The target is a DUF6894 domain-containing protein from Microvirga, and the sequence used here may be just one domain of it. The binder is a nanobody, with three binding loops called CDR1, CDR2 and CDR3.

Target sequence: MPRFYFHIRNGDAFEDRDPEGEDLFDLEDACAEALDVARDFWKDWPHAEIGMAVEVVDEVGQTVLTVPFAAAVDPHSR

Starting nanobody: QVQLQESGGGLVQAGGSLRLSCAASGSVSNIDLMGWYRQAPGKQREFVAISIGEVLIYAGSVKGRFTISRDNAKNTVYLQMNSLEPEDTAVYYCNVIVENVAYWGQGTQVTVSA

Predicted structure:
Amino acid sequence: MPRFYFHIRNGDAFEDRDPEGEDLFDLEDACAEALDVARDFWKDWPHAEIGMAVEVVDEVGQTVLTVPFAAAVDPHSR
Amino acid sequence: QVQLQESGGGLVQAGGSLRLSCAASGSVSNIDLMGWYRQAPGKQREFVAISIGEVLIYAGSVKGRFTISRDNAKNTVYLQMNSLEPEDTAVYYCNVIVENVAYWGQGTQVTVSA
Repeated sequence: MPRFYFHIRNGDAFEDRDPEGEDLFDLEDACAEALDVARDFWKDWPHAEIGMAVEVVDEVGQTVLTVPFAAAVDPHSR
Repeated sequence: QVQLQESGGGLVQAGGSLRLSCAASGSVSNIDLMGWYRQAPGKQREFVAISIGEVLIYAGSVKGRFTISRDNAKNTVYLQMNSLEPEDTAVYYCNVIVENVAYWGQGTQVTVSA
């Protein structure tokens, strides 16, 4: 199974880098996990911003998806 | 500066079909994500379907019944809704993300009667 890393980015800067990653079947699973990561960060970190994104990176360091927090959360429900 | 125009909602009998459209205009040269969310009365807004690059993701409750598609030449996203159930009744919102900025439509009502 390919391994994906789920970093949290605010603009050009990283807020949190994922050192361990997660083994998932494919890019669809990685996208679903990125949505969960965004929702968890939004819930747990009071300074999370709607302009943040989860950057999904593969084992060779290539960005394969960027999943904006706005896809996972409603800023009006916080 | 992106404007969204949603259309296609309405009243339909259970088992019927509707097709939602959302056209993005303005500064839309690099769309990262297009998608659909919904909010039923008294409930939180929930994810329905999104398109990120070539990846299509559906909520479990709609998978197999709903289909998201895009027309990149028109910067338009569609949601084909088949086998509609009363539980699908909600306001459906278009979501478009351009250069890390999220834009939301005004919402279109979908009502499915038994």

The site spans a helical surface of the target from Leu27 to Leu35, a strand from Val64 to Pro68, helical Ala70 and Ala71, and loop residues Ile50 and Gly51. Numbering runs sequentially along each chain, without an antibody scheme.

All structures and binding outcomes here are computed, and none has been measured. Each step makes substitutions in the incumbent, the best nanobody so far, and is judged against it.

Would changing isoleucine 52 to glycine strengthen the nanobody's grip? The position is in CDR2, but the starting design has no reliable placement on the target, so its contacts are unknown.

Prediction: No, it weakens the grip. The variant cannot be placed reliably either, so contacts offer no explanation.

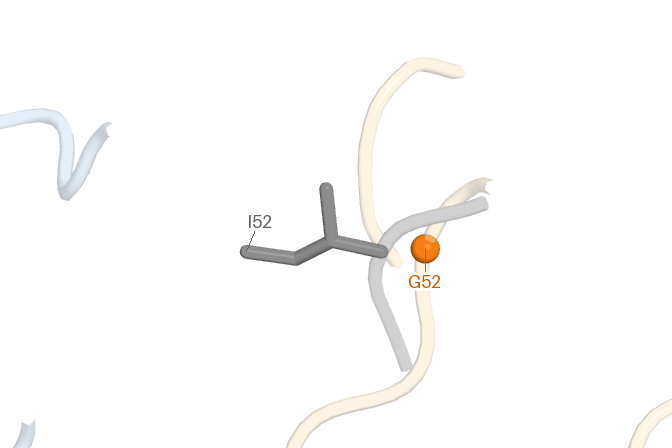
Isoleucine 52 to glycine, with the old binder laid onto the new pose and no target residue near enough to draw; close-ups show old side chains in gray, new ones in orange and target residues in blue. Dashes in these pictures mark polar contacts in a single prediction; the text counts only contacts that most of the models share.

Does changing isoleucine 97 to leucine impair binding? This CDR3 residue also has no dependable contacts to go on.

Prediction: Yes, binding is impaired. Leucine is the same size but branches differently, and with the pose still uncertain we cannot see why that matters.

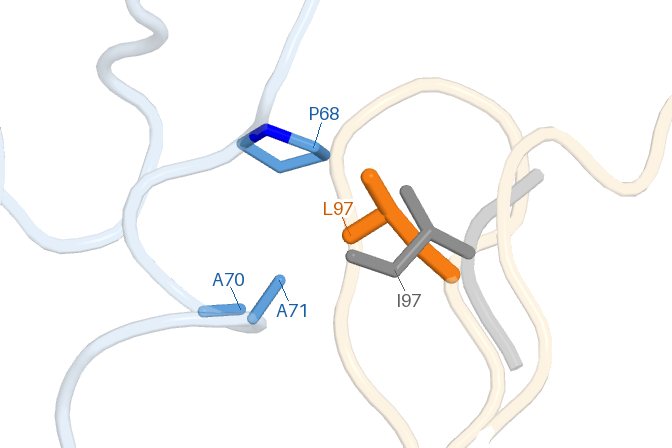
Isoleucine 97 to leucine, with target Pro68, Ala70 and Ala71.

True or false: changing tyrosine 58 to arginine in CDR2 makes very little difference to binding? The tyrosine's partners, if any, are unknown.

Prediction: False; binding improves. A credible pose appears, with Arg58 making both a salt bridge and a backbone hydrogen bond to target Glu28. Pairing opposite charges probably helps anchor the loop. This variant becomes the incumbent.

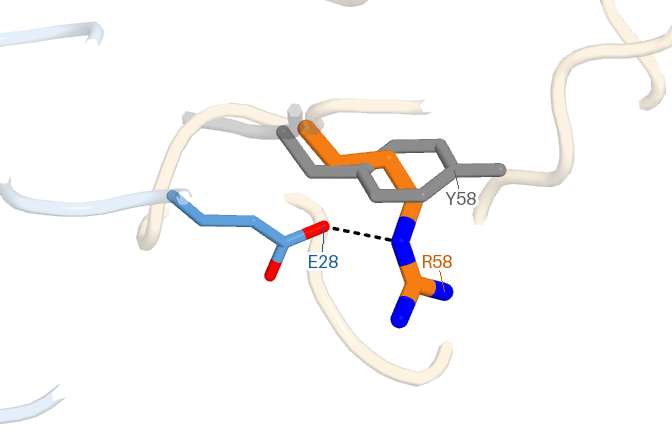
Tyrosine 58 to arginine beside target Glu28, with the old binder laid onto the new pose.

After changing isoleucine 50 to leucine and leucine 56 to proline, does the nanobody bind more or less avidly? In CDR2, Ile50 rests against target Cys31, while Leu56 grazes target Glu28.

Prediction: More avidly, it seems. Leu50 only brushes target Cys31 and Leu35, and Pro56 still grazes Glu28, but the binder's Ile57 gains contact with target Leu27. Proline restricts the backbone and may help present that neighbor, though neither substitution can take sole credit. Both are kept.

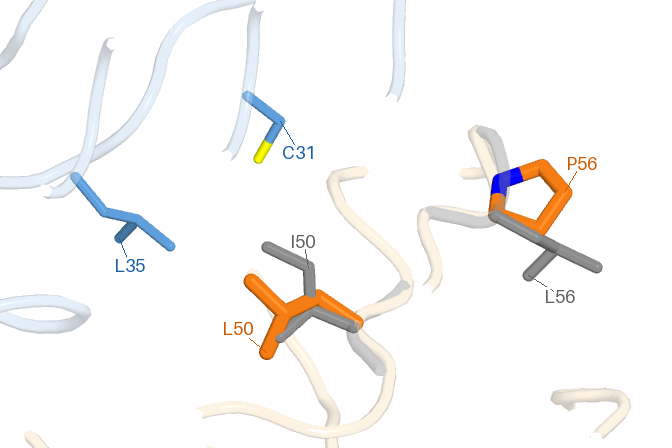
Isoleucine 50 to leucine and leucine 56 to proline, with target Cys31 and Leu35.

Is changing leucine 50 to valine and isoleucine 52 to threonine an upgrade or a downgrade? Leu50 lightly contacts target Cys31 and Leu35, and Ile52 leans on target Leu65.

Prediction: A large downgrade. The model no longer settles on a pose. Both side chains shrink and threonine adds a hydroxyl, which may suit this oily surface poorly.

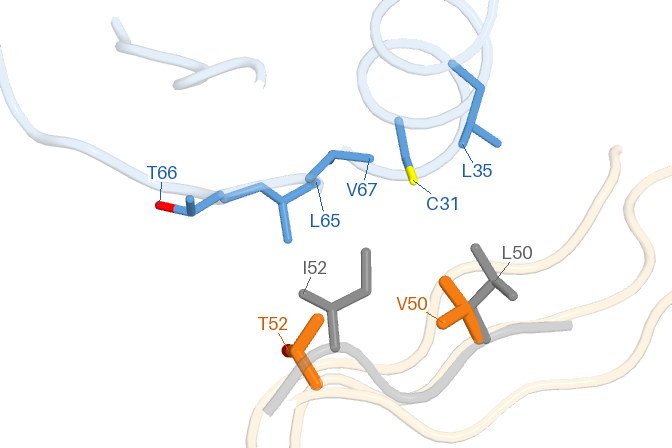
Leucine 50 to valine and isoleucine 52 to threonine, laid onto the earlier design's pose, with target Cys31, Leu35, Leu65, Thr66 and Val67.

Would changing aspartate 32 to glutamine tighten binding? This CDR1 aspartate makes no consistent contact with the target.

Prediction: Yes, it strengthens binding. Gln32 just reaches target Pro68, and the binder's Ile97 now sits against the same proline. A longer, uncharged side chain is plausibly a better neighbor for that nonpolar ring. The glutamine joins the incumbent.

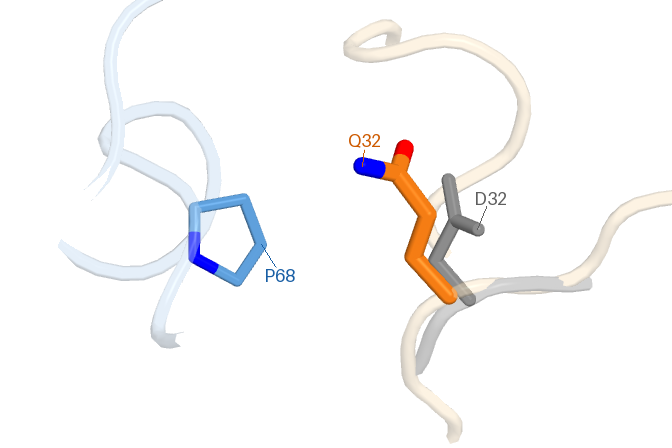
Aspartate 32 to glutamine, with target Pro68.

Does changing isoleucine 57 to leucine and glutamate 99 to asparagine impair binding? Ile57 in CDR2 lies against target Leu27, Glu28, Cys31 and Leu65, while Glu99 in CDR3 has no lasting partner.

Prediction: No, it improves binding. Leu57 settles on target Cys31 and Ala32, and Asn99 remains without a partner. The binder's Gln32 presses closer to target Pro68, Ile52 gains Val67, and Val55 gains Leu27.

Meanwhile the binder's Tyr37 loses a hydrogen bond to the backbone of target Ala71, Phe47 leaves Leu35, and Lys63 loses a salt bridge to Asp26. Better loop packing may outweigh these losses, or removing a negative charge may help against an acidic target. Both substitutions go forward.

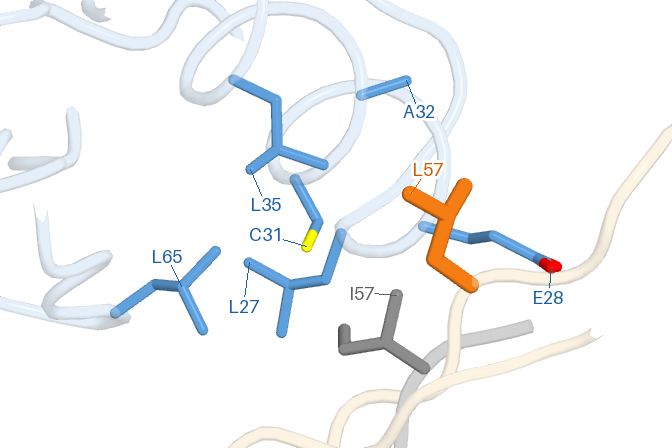
Isoleucine 57 to leucine, with target Leu27, Glu28, Cys31, Ala32, Leu35 and Leu65.

True or false: changing isoleucine 52 to alanine leaves binding much as it is? Ile52 now covers Leu65 and Val67 on the target's strand.

Prediction: False; binding deteriorates sharply. Ala52 only skims target Leu65, and the binder's Ile97 loses target Ala71. This single substitution suggests that position 52 needs hydrophobic bulk, consistent with the glycine and threonine variants.

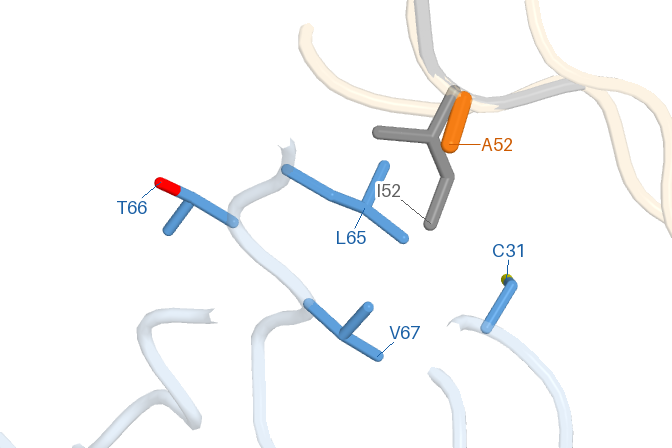
Isoleucine 52 to alanine, with target Cys31, Leu65, Thr66 and Val67.

After changing isoleucine 52 to aspartate and leucine 57 to tyrosine, is binding more or less avid? Ile52 contacts target Leu65 and Val67, and Leu57 contacts target Cys31 and Ala32.

Prediction: Much less avid, it seems. No trustworthy pose remains. Burying a charge against hydrophobic residues is costly, and tyrosine may crowd the helix, but their effects cannot be separated.

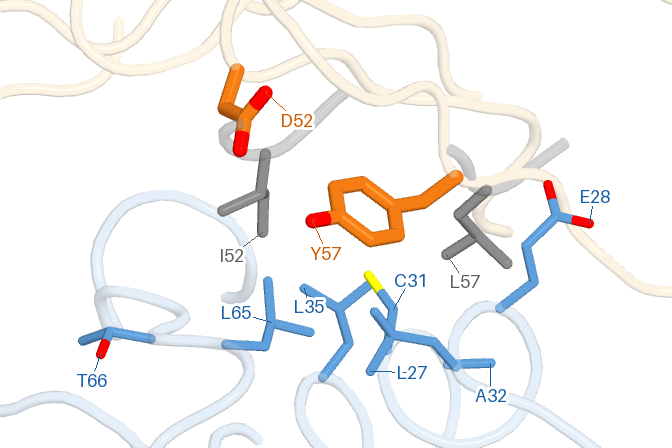
Isoleucine 52 to aspartate and leucine 57 to tyrosine, with target Leu27, Glu28, Cys31, Ala32, Leu35, Leu65 and Thr66.

Is changing leucine 33 to isoleucine and asparagine 100 to arginine an upgrade or a downgrade? Leu33 in CDR1 grazes target Ala71, and Asn100 in CDR3 lightly touches target Ile50, Gly51, Pro68 and Ala70.

Prediction: A large downgrade. The placement becomes uncertain. A long, charged arginine may not fit asparagine's nonpolar surroundings, though isoleucine could share the blame.

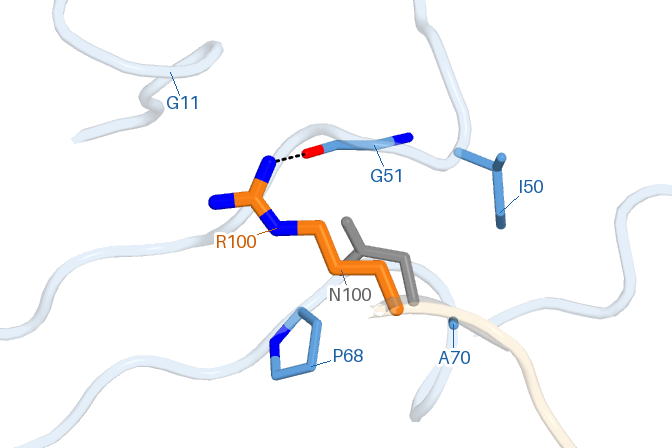
Asparagine 100 to arginine, with target Gly11, Ile50, Gly51, Pro68 and Ala70.

Would changing proline 56 to leucine and leucine 57 to valine strengthen the grip? Pro56 brushes target Glu28, while Leu57 rests on target Cys31 and Ala32.

Prediction: No, it weakens the grip. Leu56 still brushes Glu28, and Val57 contacts Glu28 and Cys31. The binder's Tyr37 regains its hydrogen bond and Phe47 meets target Ala32 and Leu35, but Gln32 loses its close fit with Pro68 and Ile52 loses Val67. Those loop contacts may matter more than the framework gains.

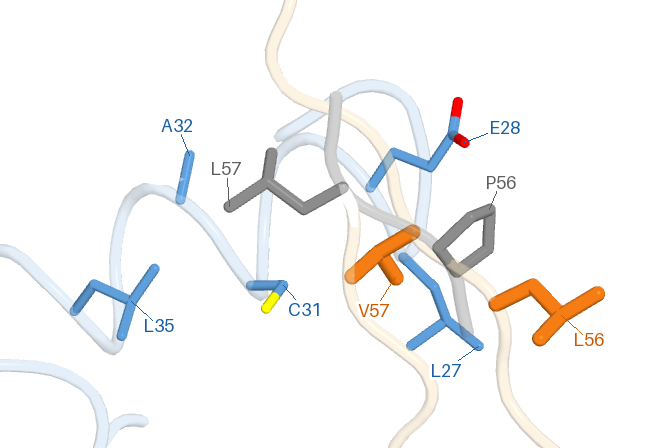
Proline 56 to leucine and leucine 57 to valine, with target Leu27, Glu28, Cys31, Ala32 and Leu35.

Does changing proline 56 to leucine and asparagine 100 to glycine impair binding? Pro56 skims target Glu28, and Asn100 skims target Ile50, Gly51, Pro68 and Ala70.

Prediction: Yes, binding is badly impaired. Leu56 keeps its light touch, but Gly100 grazes only Ala70. The binder's Arg58 loses both bonds to target Glu28, although Tyr37 bonds to Ala71 and Val55 gains Cys31. Both substitutions allow more backbone movement, which may unsettle the loops.

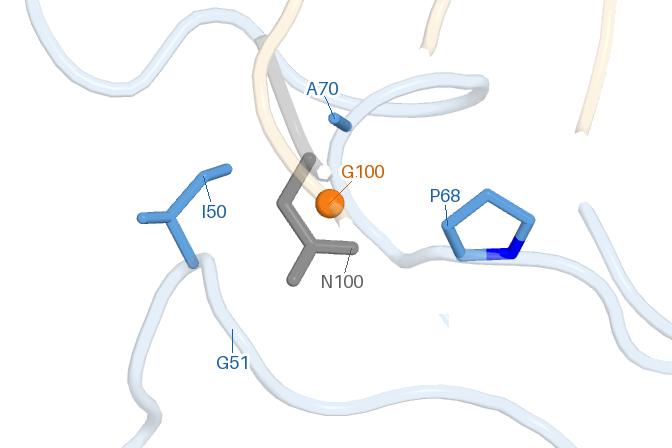
Asparagine 100 to glycine, with target Ile50, Gly51, Pro68 and Ala70.

True or false: changing glutamine 32 to aspartate hardly alters binding? Gln32 currently lies against target Pro68.

Prediction: False; binding deteriorates. The shorter, charged Asp32 makes only glancing contact with the proline. The two residues have now been compared in both directions, with glutamine favored each time.

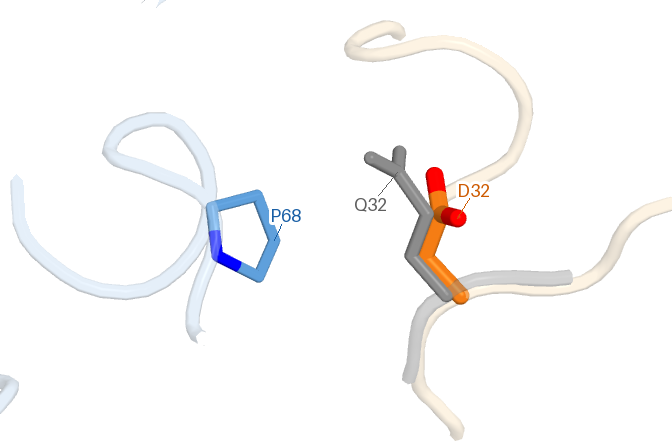
Glutamine 32 to aspartate, with target Pro68.

After changing valine 55 to asparagine and proline 56 to glutamate, does the nanobody bind more or less avidly? Val55 in CDR2 bridges target Leu27 and Leu65, and Pro56 grazes target Glu28.

Prediction: Far less avidly, it seems. Asn55 keeps only Leu65, and Glu56 grazes Glu28. The binder's Tyr37, Phe47 and Leu50 gain contacts, but Ile52 loses both strand partners and Gln32 loosens from target Pro68. A polar group between two leucines and an acid near another acid are both plausible causes.

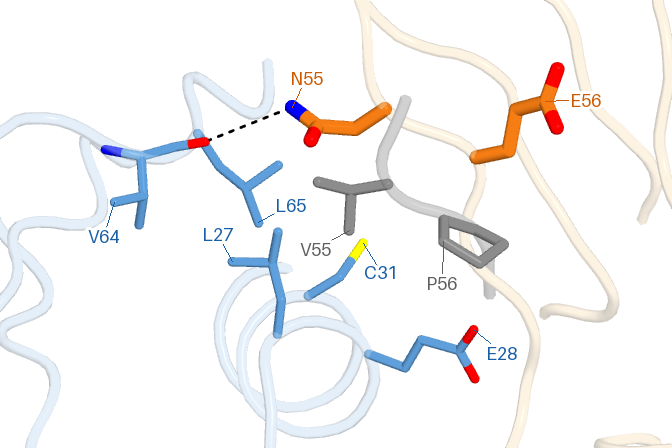
Valine 55 to asparagine and proline 56 to glutamate, with target Leu27, Glu28, Cys31, Val64 and Leu65.

Is changing proline 56 to asparagine alone an upgrade or a downgrade? The proline's only contact is its slight one with target Glu28.

Prediction: A downgrade. Asn56 touches Glu28 just as lightly and the binder's Val55 gains target Cys31, yet Arg58 loses both bonds to Glu28. Proline probably contributes by shaping CDR2, which fits the setbacks in every variant that replaces it.

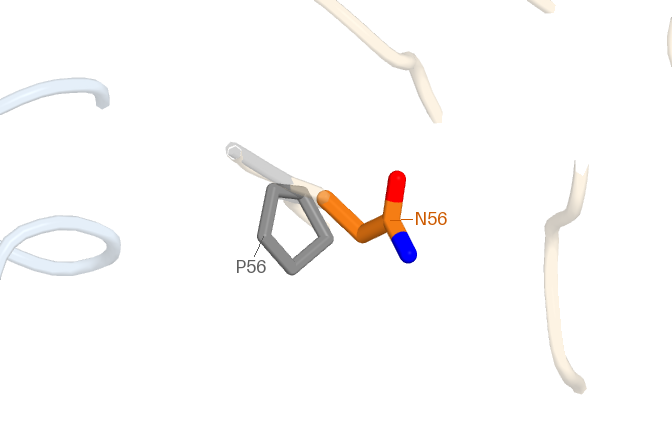
Proline 56 to asparagine, with no target residue near enough to draw.

Would changing leucine 57 to arginine and asparagine 100 to glutamine strengthen binding? Leu57 sits on target Cys31 and Ala32, while Asn100 brushes target Ile50, Gly51, Pro68 and Ala70.

Prediction: No, it greatly weakens the grip. Arg57 keeps both contacts and adds target Leu35, but comes close to the target's positively charged Arg39. Gln100 presses on Gly51 alone. Charge repulsion is a likely contributor, and the longer glutamine may also fit poorly.

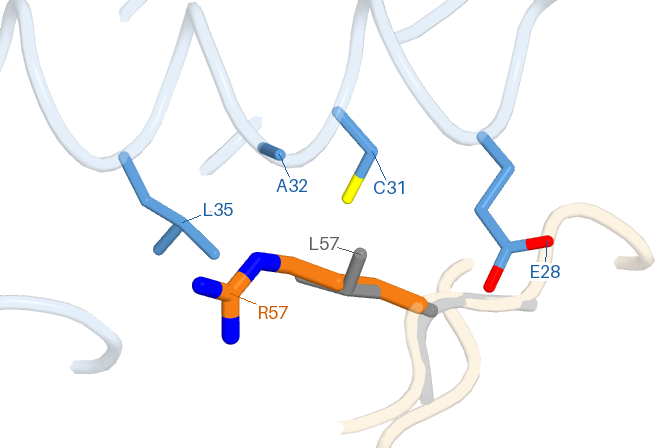
Leucine 57 to arginine, with target Glu28, Cys31, Ala32 and Leu35.

Does changing leucine 33 to isoleucine by itself impair binding? Leu33 makes only faint contact with target Ala71.

Prediction: Yes, binding is impaired. Ile33 fits against target Pro68 and Ala71, and the binder's Ile52 gains target Cys31, so the contacts do not explain the decline. It is milder than when Arg100 is also present, suggesting that arginine adds a penalty of its own.

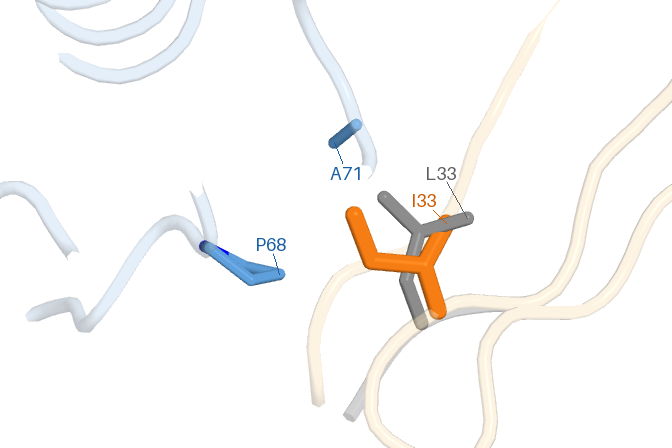
Leucine 33 to isoleucine, with target Pro68 and Ala71.

The best design overall comes from the seventh step and carries Gln32, Leu50, Pro56, Leu57, Arg58 and Asn99. It is predicted to bind far better than the start, with moderate confidence in the modelled interface.

Final nanobody: QVQLQESGGGLVQAGGSLRLSCAASGSVSNIQLMGWYRQAPGKQREFVALSIGEVPLRAGSVKGRFTISRDNAKNTVYLQMNSLEPEDTAVYYCNVIVNNVAYWGQGTQVTVSA

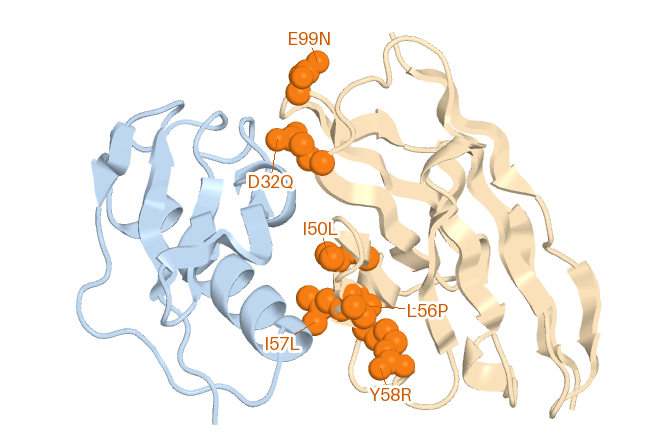
The whole final complex, with the target pale blue, the binder pale orange and side chains that differ from the start as orange spheres.

For this target, the predictions favor a hydrophobic CDR2 with a charged anchor. The binder's Ile52 covers target Leu65 and Val67, Val55 spans Leu27 and Leu65, and Leu57 sits on Cys31 and Ala32. Arg58 supplies the positive charge for target Glu28, and Pro56 appears to hold the loop in shape. Nearby, they favor neutral Gln32 against target Pro68 and hydrophobic Ile97 against Pro68, Ala70 and Ala71.

They disfavor small or polar side chains at binder position 52, aspartate at 32, isoleucine at 33 and replacing Pro56. On evidence from paired substitutions only, they also argue against a polar residue at 55, a positive charge at 57 near target Arg39, and replacing Asn100. Extra contacts alone do not ensure better predicted binding, especially when they come at the cost of the loops' hold on target Glu28, Val67 and Pro68.